Substitutions in a minibinder against ribosomal protein bS16

The target is small ribosomal subunit protein bS16 from Actinomycetota.

Target sequence: MAVRLRLTRVGKKKQPTYRIVAADQRSPRDGRFIEIIGTYNPRAEPSAIKVNNTAAVKWLSQGAQPSERVRKLLELSGAWAAHTTGADAPEVFQVPEPEAAPEPTSEPVSAVASGSDA

Starting binder: STYAVIATLERYIKTLKDILKDLKKALKEGDYDDAGPEDGPQGTIDDIADVEDHIAMLEALKARYEAAAAQ

Folding the sequences together gives this model.
Amino acid sequence: MAVRLRLTRVGKKKQPTYRIVAADQRSPRDGRFIEIIGTYNPRAEPSAIKVNNTAAVKWLSQGAQPSERVRKLLELSGAWAAHTTGADAPEVFQVPEPEAAPEPTSEPVSAVASGSDA
Amino acid sequence: STYAVIATLERYIKTLKDILKDLKKALKEGDYDDAGPEDGPQGTIDDIADVEDHIAMLEALKARYEAAAAQ
């Protein structure tokens, strides 16, 4: 059984999302997969990429072949270097959320937003 | 830290630019890297557009972090 690490396209036409999956190479592109090892959403704000490096390295060590795009994403995440050289990589790689995202200096504004319940 | 976020965004942008280069090469040569060549060139064209938009968004985000780091 040959396993590939590939991107599968999911979601609506206006909101495409990609999953990085381990799948049998005989499976249809949009069919069954064995494991989801990451997500890549090019239209999220901020753009969301999340890679389970531990799972990626496991599959690579078992001989799984990544597509070119997946390999580049695994180079970004650190999984590729961990697989090829033994370098350290985080268990999960993701683009940091901008919790303290820089905002323009806000002059005092009307305090209306705090009136919402929810 | 803000510096660490900027460095991560730089690496991410570089990776996407490399992917974009490979997608454009694949479209020119007719070599589709994903499973299922039935997508033909349209899947690659769509991916190019998505990656270009993604790079633009990340560069804007990086600029905001750079401005914050400069205080």

All structures and outcomes here are computed rather than measured, and real binding may differ.

Design 1 carries R11I/K28A and is predicted to hold the target far less firmly than the start. In the binder's first helix, Arg11 hydrogen bonds to the backbone of target Leu76, while Lys28 has no regular partner. The variant cannot be placed reliably. Isoleucine's inability to make that bond is a plausible cause, though K28A may contribute. The start remains the incumbent.

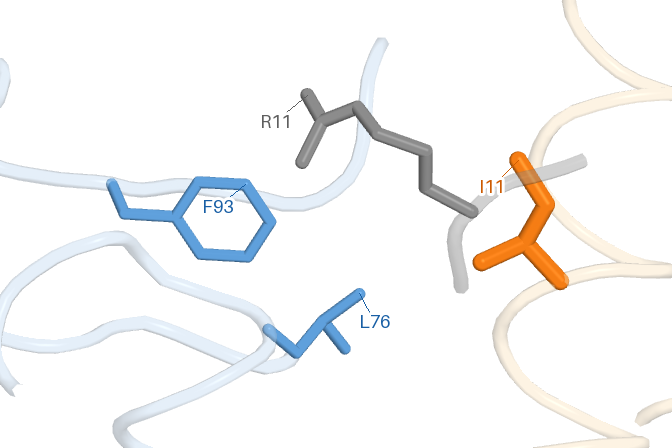
R11I beside target Leu76 and Phe93, with the old side chain gray, the new one orange and target residues blue. Here and below, any dashes link polar atoms that lie close in one sampled model; only those that persist from model to model count as bonds in the text.

Design 2, T15W, likely diminishes binding greatly, according to the model. Binder Thr15, in the first helix, rests against Lys72 and Leu76 of a target helix. With tryptophan there is no dependable pose, which suggests that its bulky ring does not fit between the helices.

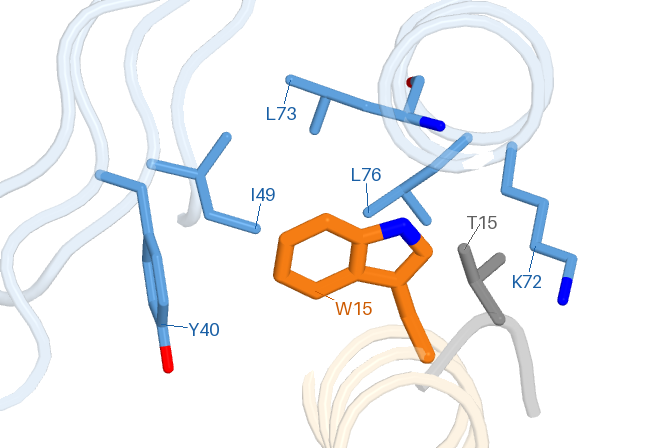
T15W among target Tyr40, Ile49, Lys72, Leu73 and Leu76.

Design 3, R64T, appears detrimental to predicted binding. Arg64, late in the binder's second helix, hydrogen bonds to the backbone of target Pro102. Threonine is probably too short to do the same, although the variant's placement is too uncertain to confirm this.

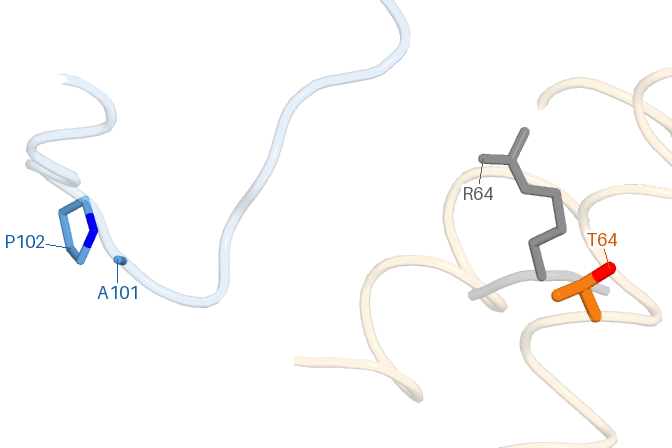
R64T near target Ala101 and Pro102.

With D33E/V51F, design 4 is predicted to grip the target more firmly. In the binder's second helix, Val51 only grazes target Tyr40, whereas Phe51 lies against both Tyr18 and Tyr40. Loop position 33 makes no lasting contact before or after. Aromatic packing may explain the gain, but neither substitution is tested alone. Both pass into the new incumbent.

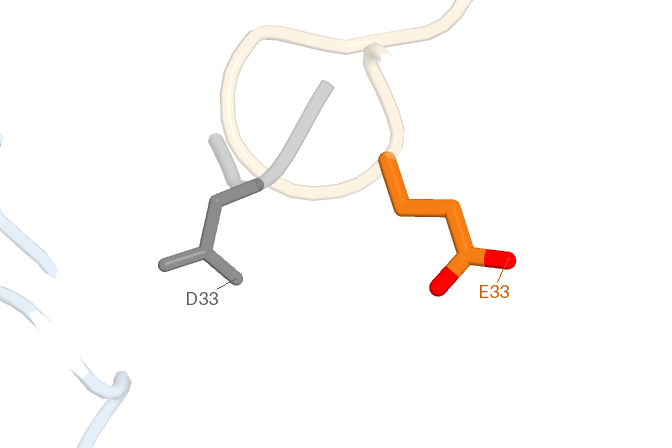
D33E, with the old binder laid onto the new pose and no target residue close enough to draw.

The model suggests that D34E/F51L, design 5, weakens binding. In the binder's loop, Asp34 only brushes the target, while Glu34 meets target Ser67, hydrogen bonds to the Glu68 backbone and forms a salt bridge with Arg69. However, Leu51 loses both target tyrosines, the binder moves, and its Asp47 stops bonding to target Tyr18. These losses seem to outweigh the gains.

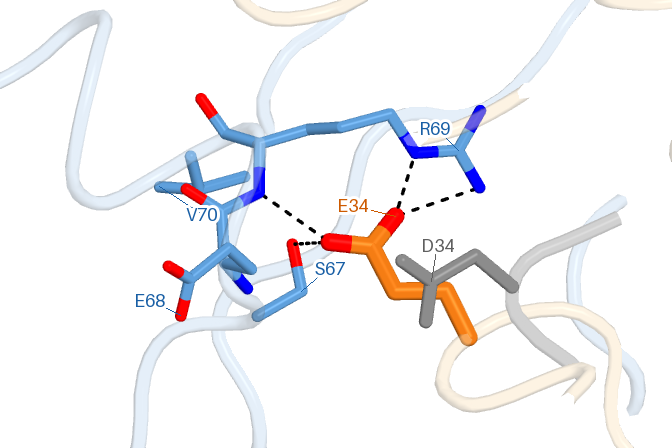
D34E beside target Ser67, Glu68, Arg69 and Val70.

Design 6, T15Q/L61D, looks highly detrimental in the prediction. Binder Thr15 sits against target Lys72, Leu73 and Leu76, while Leu61 in the second helix has no consistent target contact. No reliable complex emerges. Glutamine may crowd the interface, or aspartate may destabilize the binder's helix.

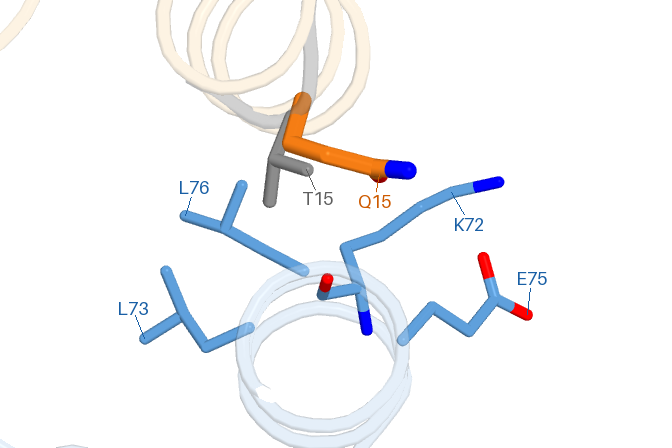
T15Q beside target Lys72, Leu73, Glu75 and Leu76.

With D22S, design 7 is expected to hold the target about as firmly as the incumbent. This first-helix position trades a salt bridge with target Arg69 for a hydrogen bond to Glu68, and binder Thr15 loses touch with target Leu73. The exchange seems roughly even and is not kept.

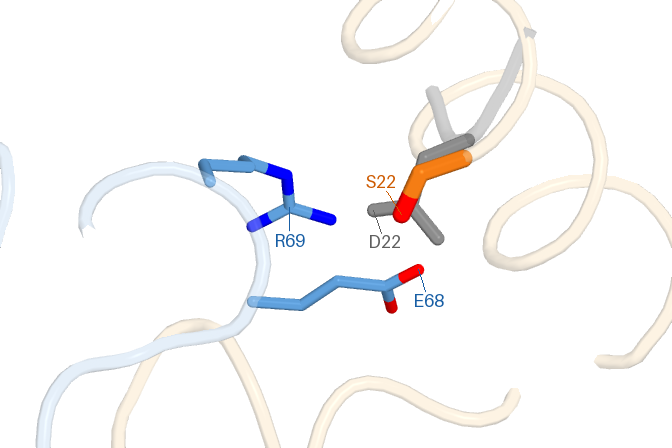
D22S beside target Glu68 and Arg69.

By the model's account, L16R in design 8 likely reduces binding sharply. Leu16, in the binder's first helix, leans on target Tyr40, and the variant has no trustworthy pose. Burying a charge in this nonpolar contact is probably costly.

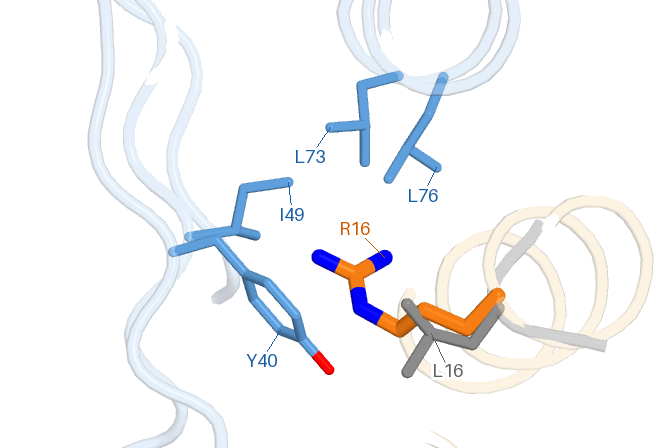
L16R laid onto the earlier pose, near target Tyr40, Ile49, Leu73 and Leu76.

Design 9, I48L/D50E, appears inconsequential for predicted binding. Both positions lie in the second helix, where neither residue at 48 engages the target. Binder Asp50 pairs with target Arg9, hydrogen bonds to Tyr18 and touches Pro16. The longer Glu50 keeps Pro16 and pairs with Arg43 instead, perhaps a fair trade. Binder Ala68 also leaves target Pro102. The incumbent stays.

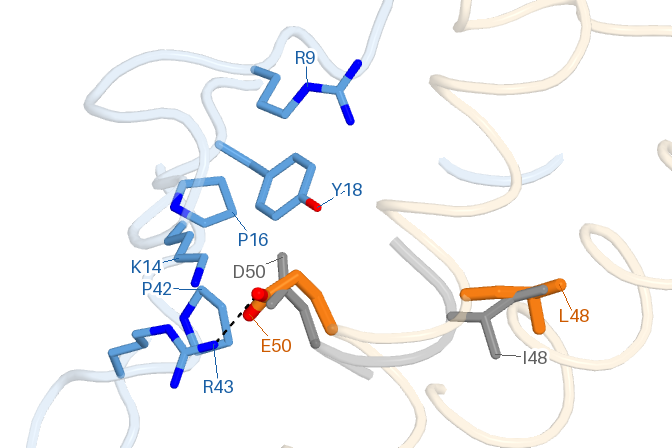
I48L/D50E with target Arg9, Pro16, Tyr18 and Arg43.

With Y65W, design 10 binds about as well in the model. Near the end of the binder's second helix, Tyr65 contacts target Pro102, and the larger Trp65 reaches Ala101 too. The pose adjusts and binder Met57 meets target Arg43, yet the added contacts bring no clear benefit, so Tyr65 is retained.

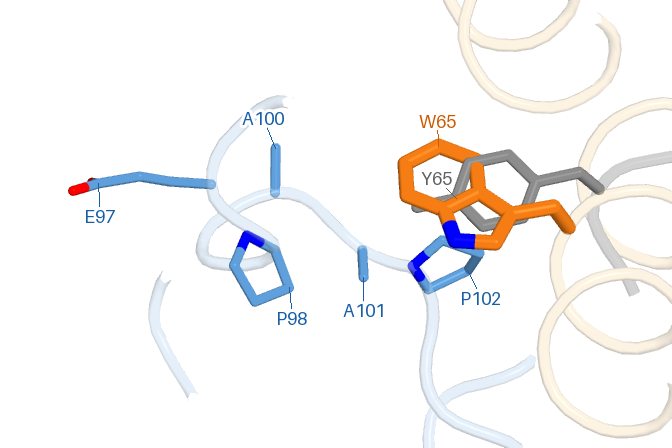
Y65W beside target Ala100, Ala101 and Pro102.

Design 11, D47L, likely enhances binding, the model indicates. Asp47 in the binder's second helix pairs with target Arg9 and hydrogen bonds to Tyr18. Leucine instead nestles against Tyr18 and Tyr40, whose rings plausibly prefer a nonpolar neighbor. The binder resettles, its Asp31 pairing with target Arg69 and its Asp34 bonding to the target Leu7 backbone, while its Thr15 and Asp50 lose some packing. This becomes the incumbent.

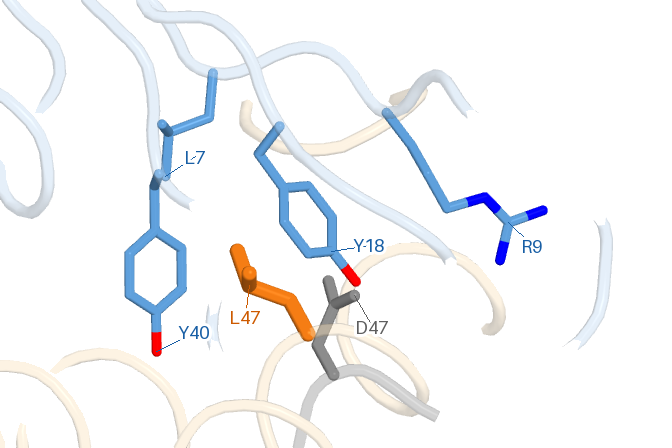
D47L among target Leu7, Arg9, Tyr18 and Tyr40.

Design 12, D22Y, appears very harmful to modelled binding. Binder Asp22 touches target Glu68 and forms a salt bridge with Arg69, but tyrosine keeps only Glu68. The pose changes, and binder Asp31 and Asp34 lose their newly gained contacts. The large ring may push the loop out of position.

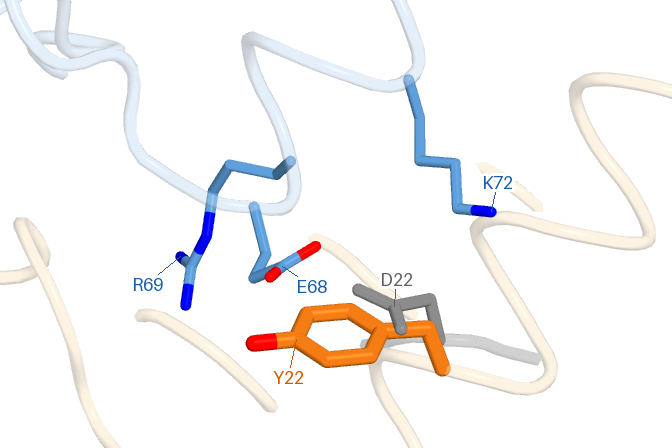
D22Y beside target Glu68, Arg69 and Lys72.

With D50M/H54F, design 13 is predicted to hold less firmly. In the binder's second helix, Asp50 and His54 hydrogen bond to target Tyr18 and Tyr40, respectively. Met50 packs against both and bonds to Tyr40 through its own backbone, while Phe54 extends to target Ala48, Ile49, Val95 and Pro96. The binder shifts, separating its Tyr12 from target Ile49 and its Ile19 from target Arg69. Broader nonpolar contact apparently fails to repay these losses and the missing side-chain hydrogen bonds.

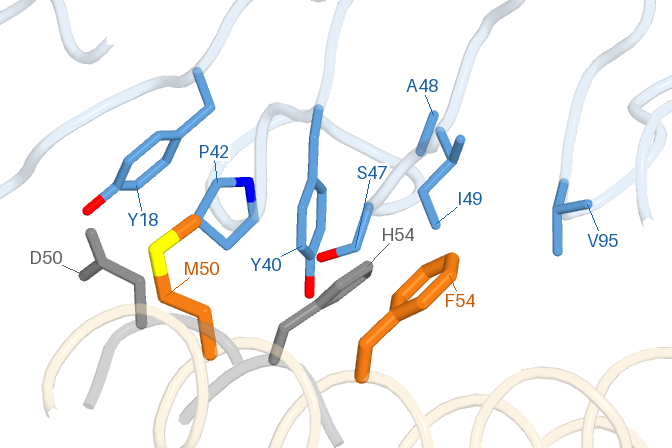
D50M/H54F among target Tyr18, Tyr40, Pro42, Ala48, Ile49 and Val95.

Design 14 repeats D22S on the current incumbent, and the model says it likely strengthens binding. Serine gives up the salt bridge with target Arg69 but hydrogen bonds to both Glu68 and Arg69, whereas in design 7 it bonded only to Glu68. The pose adopted after D47L may let a small, neutral side chain serve both charges. Binder Tyr65 also moves its hydrogen bond from the backbone of target Ala100 to that of Glu99. Ser22 is carried forward.

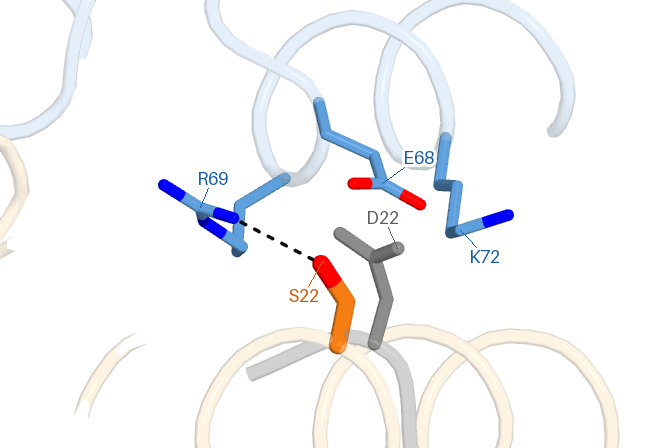
D22S beside target Glu68, Arg69 and Lys72.

Design 15, D50A, appears neutral for computed binding. Binder Asp50 hydrogen bonds to target Tyr18, touches Pro42 and pairs with Arg43, whereas alanine scarcely reaches Tyr40 and Pro42. The polar contacts may only just repay the cost of taking aspartate out of water. The incumbent is unchanged.

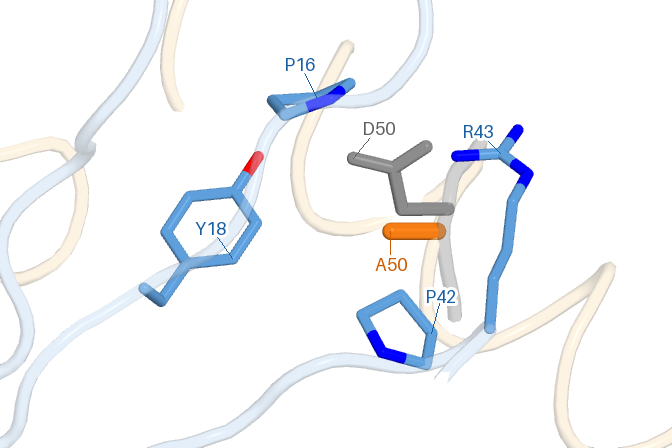
D50A near target Pro16, Tyr18, Pro42 and Arg43.

With Y12A/D50G, design 16 has a much weaker predicted hold. Tyr12 in the binder's first helix contacts target Ile49, Leu76 and Val95, and alanine loses Ile49. Gly50 offers only a backbone hydrogen bond to target Tyr40. The binder moves, and its Asp31 and Glu33 lose salt bridges to target Arg69 and Arg4. Glycine may loosen the helix, but its effect cannot be separated from that of Y12A.

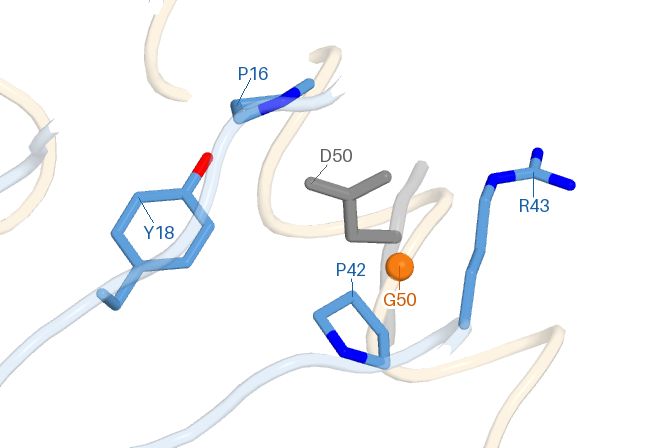
D50G near target Pro16, Tyr18, Pro42 and Arg43.

The model indicates that A26Q/Y65L, design 17, likely cuts binding substantially. Binder Tyr65 bonds to the target Glu99 backbone and lies against Ala101 and Pro102, all of which leucine forfeits. In the first helix, Gln26 hydrogen bonds to target Arg69, which Ala26 hardly reached, but binder Ser22 and Asp31 lose their bonds to it. Both lost packing and competition for Arg69 could contribute.

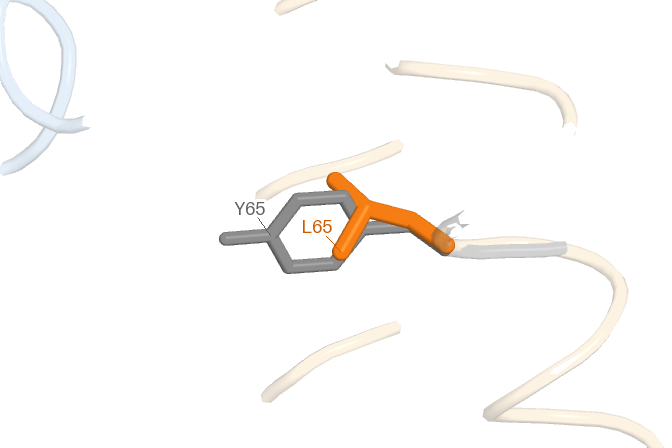
Y65L, with the old binder laid onto the new pose and no target residue close enough to draw.

Design 18, L23K, appears strongly detrimental to predicted binding. Leu23 in the binder's first helix rests on target Arg69, whereas lysine pairs with Glu68. In the altered pose, binder Ser22 and Asp31 lose their bonds to Arg69, and binder Asp34 approaches the like-charged Glu68. The new salt bridge seems to come at the expense of the surrounding network.

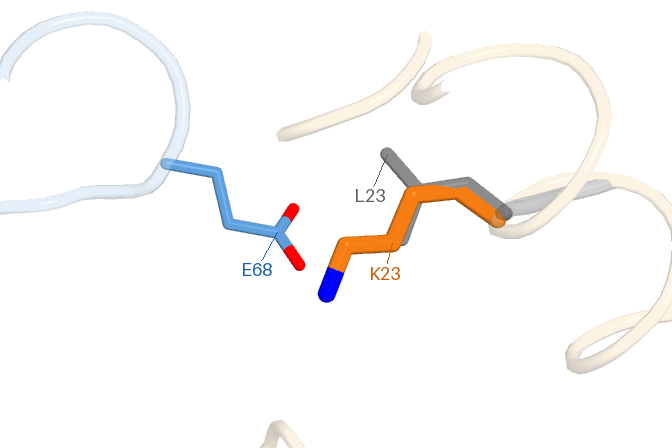
L23K beside target Glu68, with the old binder laid onto the new pose.

With Y12Q/F51V, design 19 is predicted to hold the target more firmly. Binder Gln12 keeps target Val95 but releases Ile49 and Leu76, and the restored Val51 touches target Tyr40 as Phe51 did. Binder Thr15 and Leu16 regain target Lys72 and Tyr40, and binder Asp50 replaces Asp46 as the partner of target Arg9. Smaller side chains may let the helices seat better, though neither substitution can be credited alone. Both are kept.

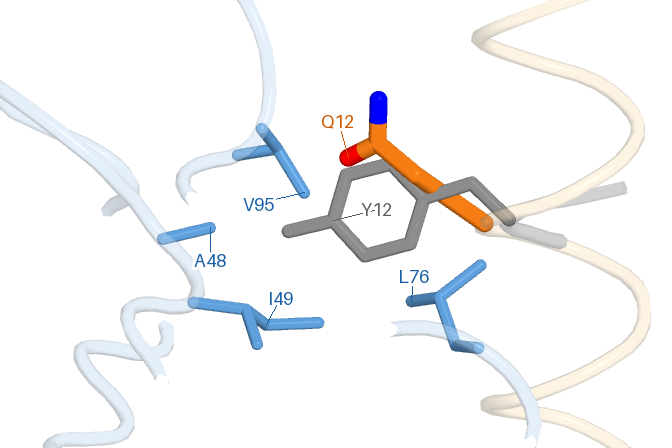
Y12Q near target Ala48, Ile49, Leu76 and Val95.

Design 19 is the best of the series, with a confidently modelled interface and far better predicted binding than the start, from which it differs by Y12Q/D22S/D33E/D47L.

Final binder: STYAVIATLERQIKTLKDILKSLKKALKEGDYEDAGPEDGPQGTIDLIADVEDHIAMLEALKARYEAAAAQ

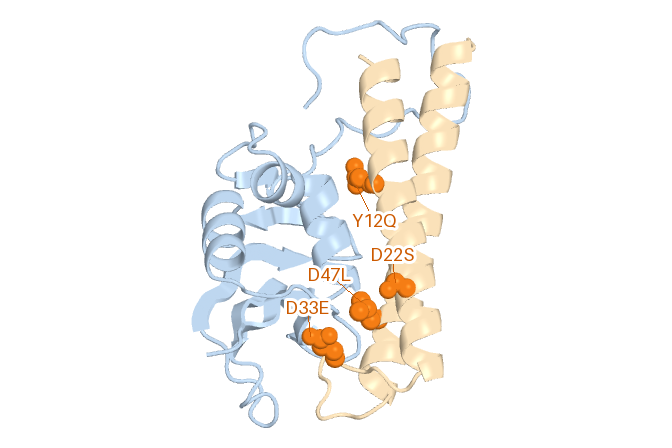
The final complex, with the target pale blue, the binder pale orange and side chains that differ from the start as orange spheres.

Along the target helix from Glu68 to Leu76, the predictions favor a binder with Arg11 for a backbone hydrogen bond, a compact Thr15, and nonpolar Ile19 and Leu23. Position 22 does best small and polar, with serine preferred once Leu47 is present. Acidic binder loop residues at 31, 33 and 34 complement target Arg69 and Arg4.

Around target Tyr18 and Tyr40, the predictions favor leucine at binder positions 16 and 47, with His54 supplying a hydrogen bond. Valine suffices at 51 in the company of Gln12 and Leu47, and position 50 tolerates alanine. An aromatic residue at 65 suits target Ala101 and Pro102.

The predictions argue against bulky rings at binder positions 15 and 22, positive charge at 16 and 23, and added contacts that disturb the network around target Arg69. Threonine at 64 also fares poorly, as do glycine at 50 and phenylalanine at 54, though these last two are seen only alongside other substitutions.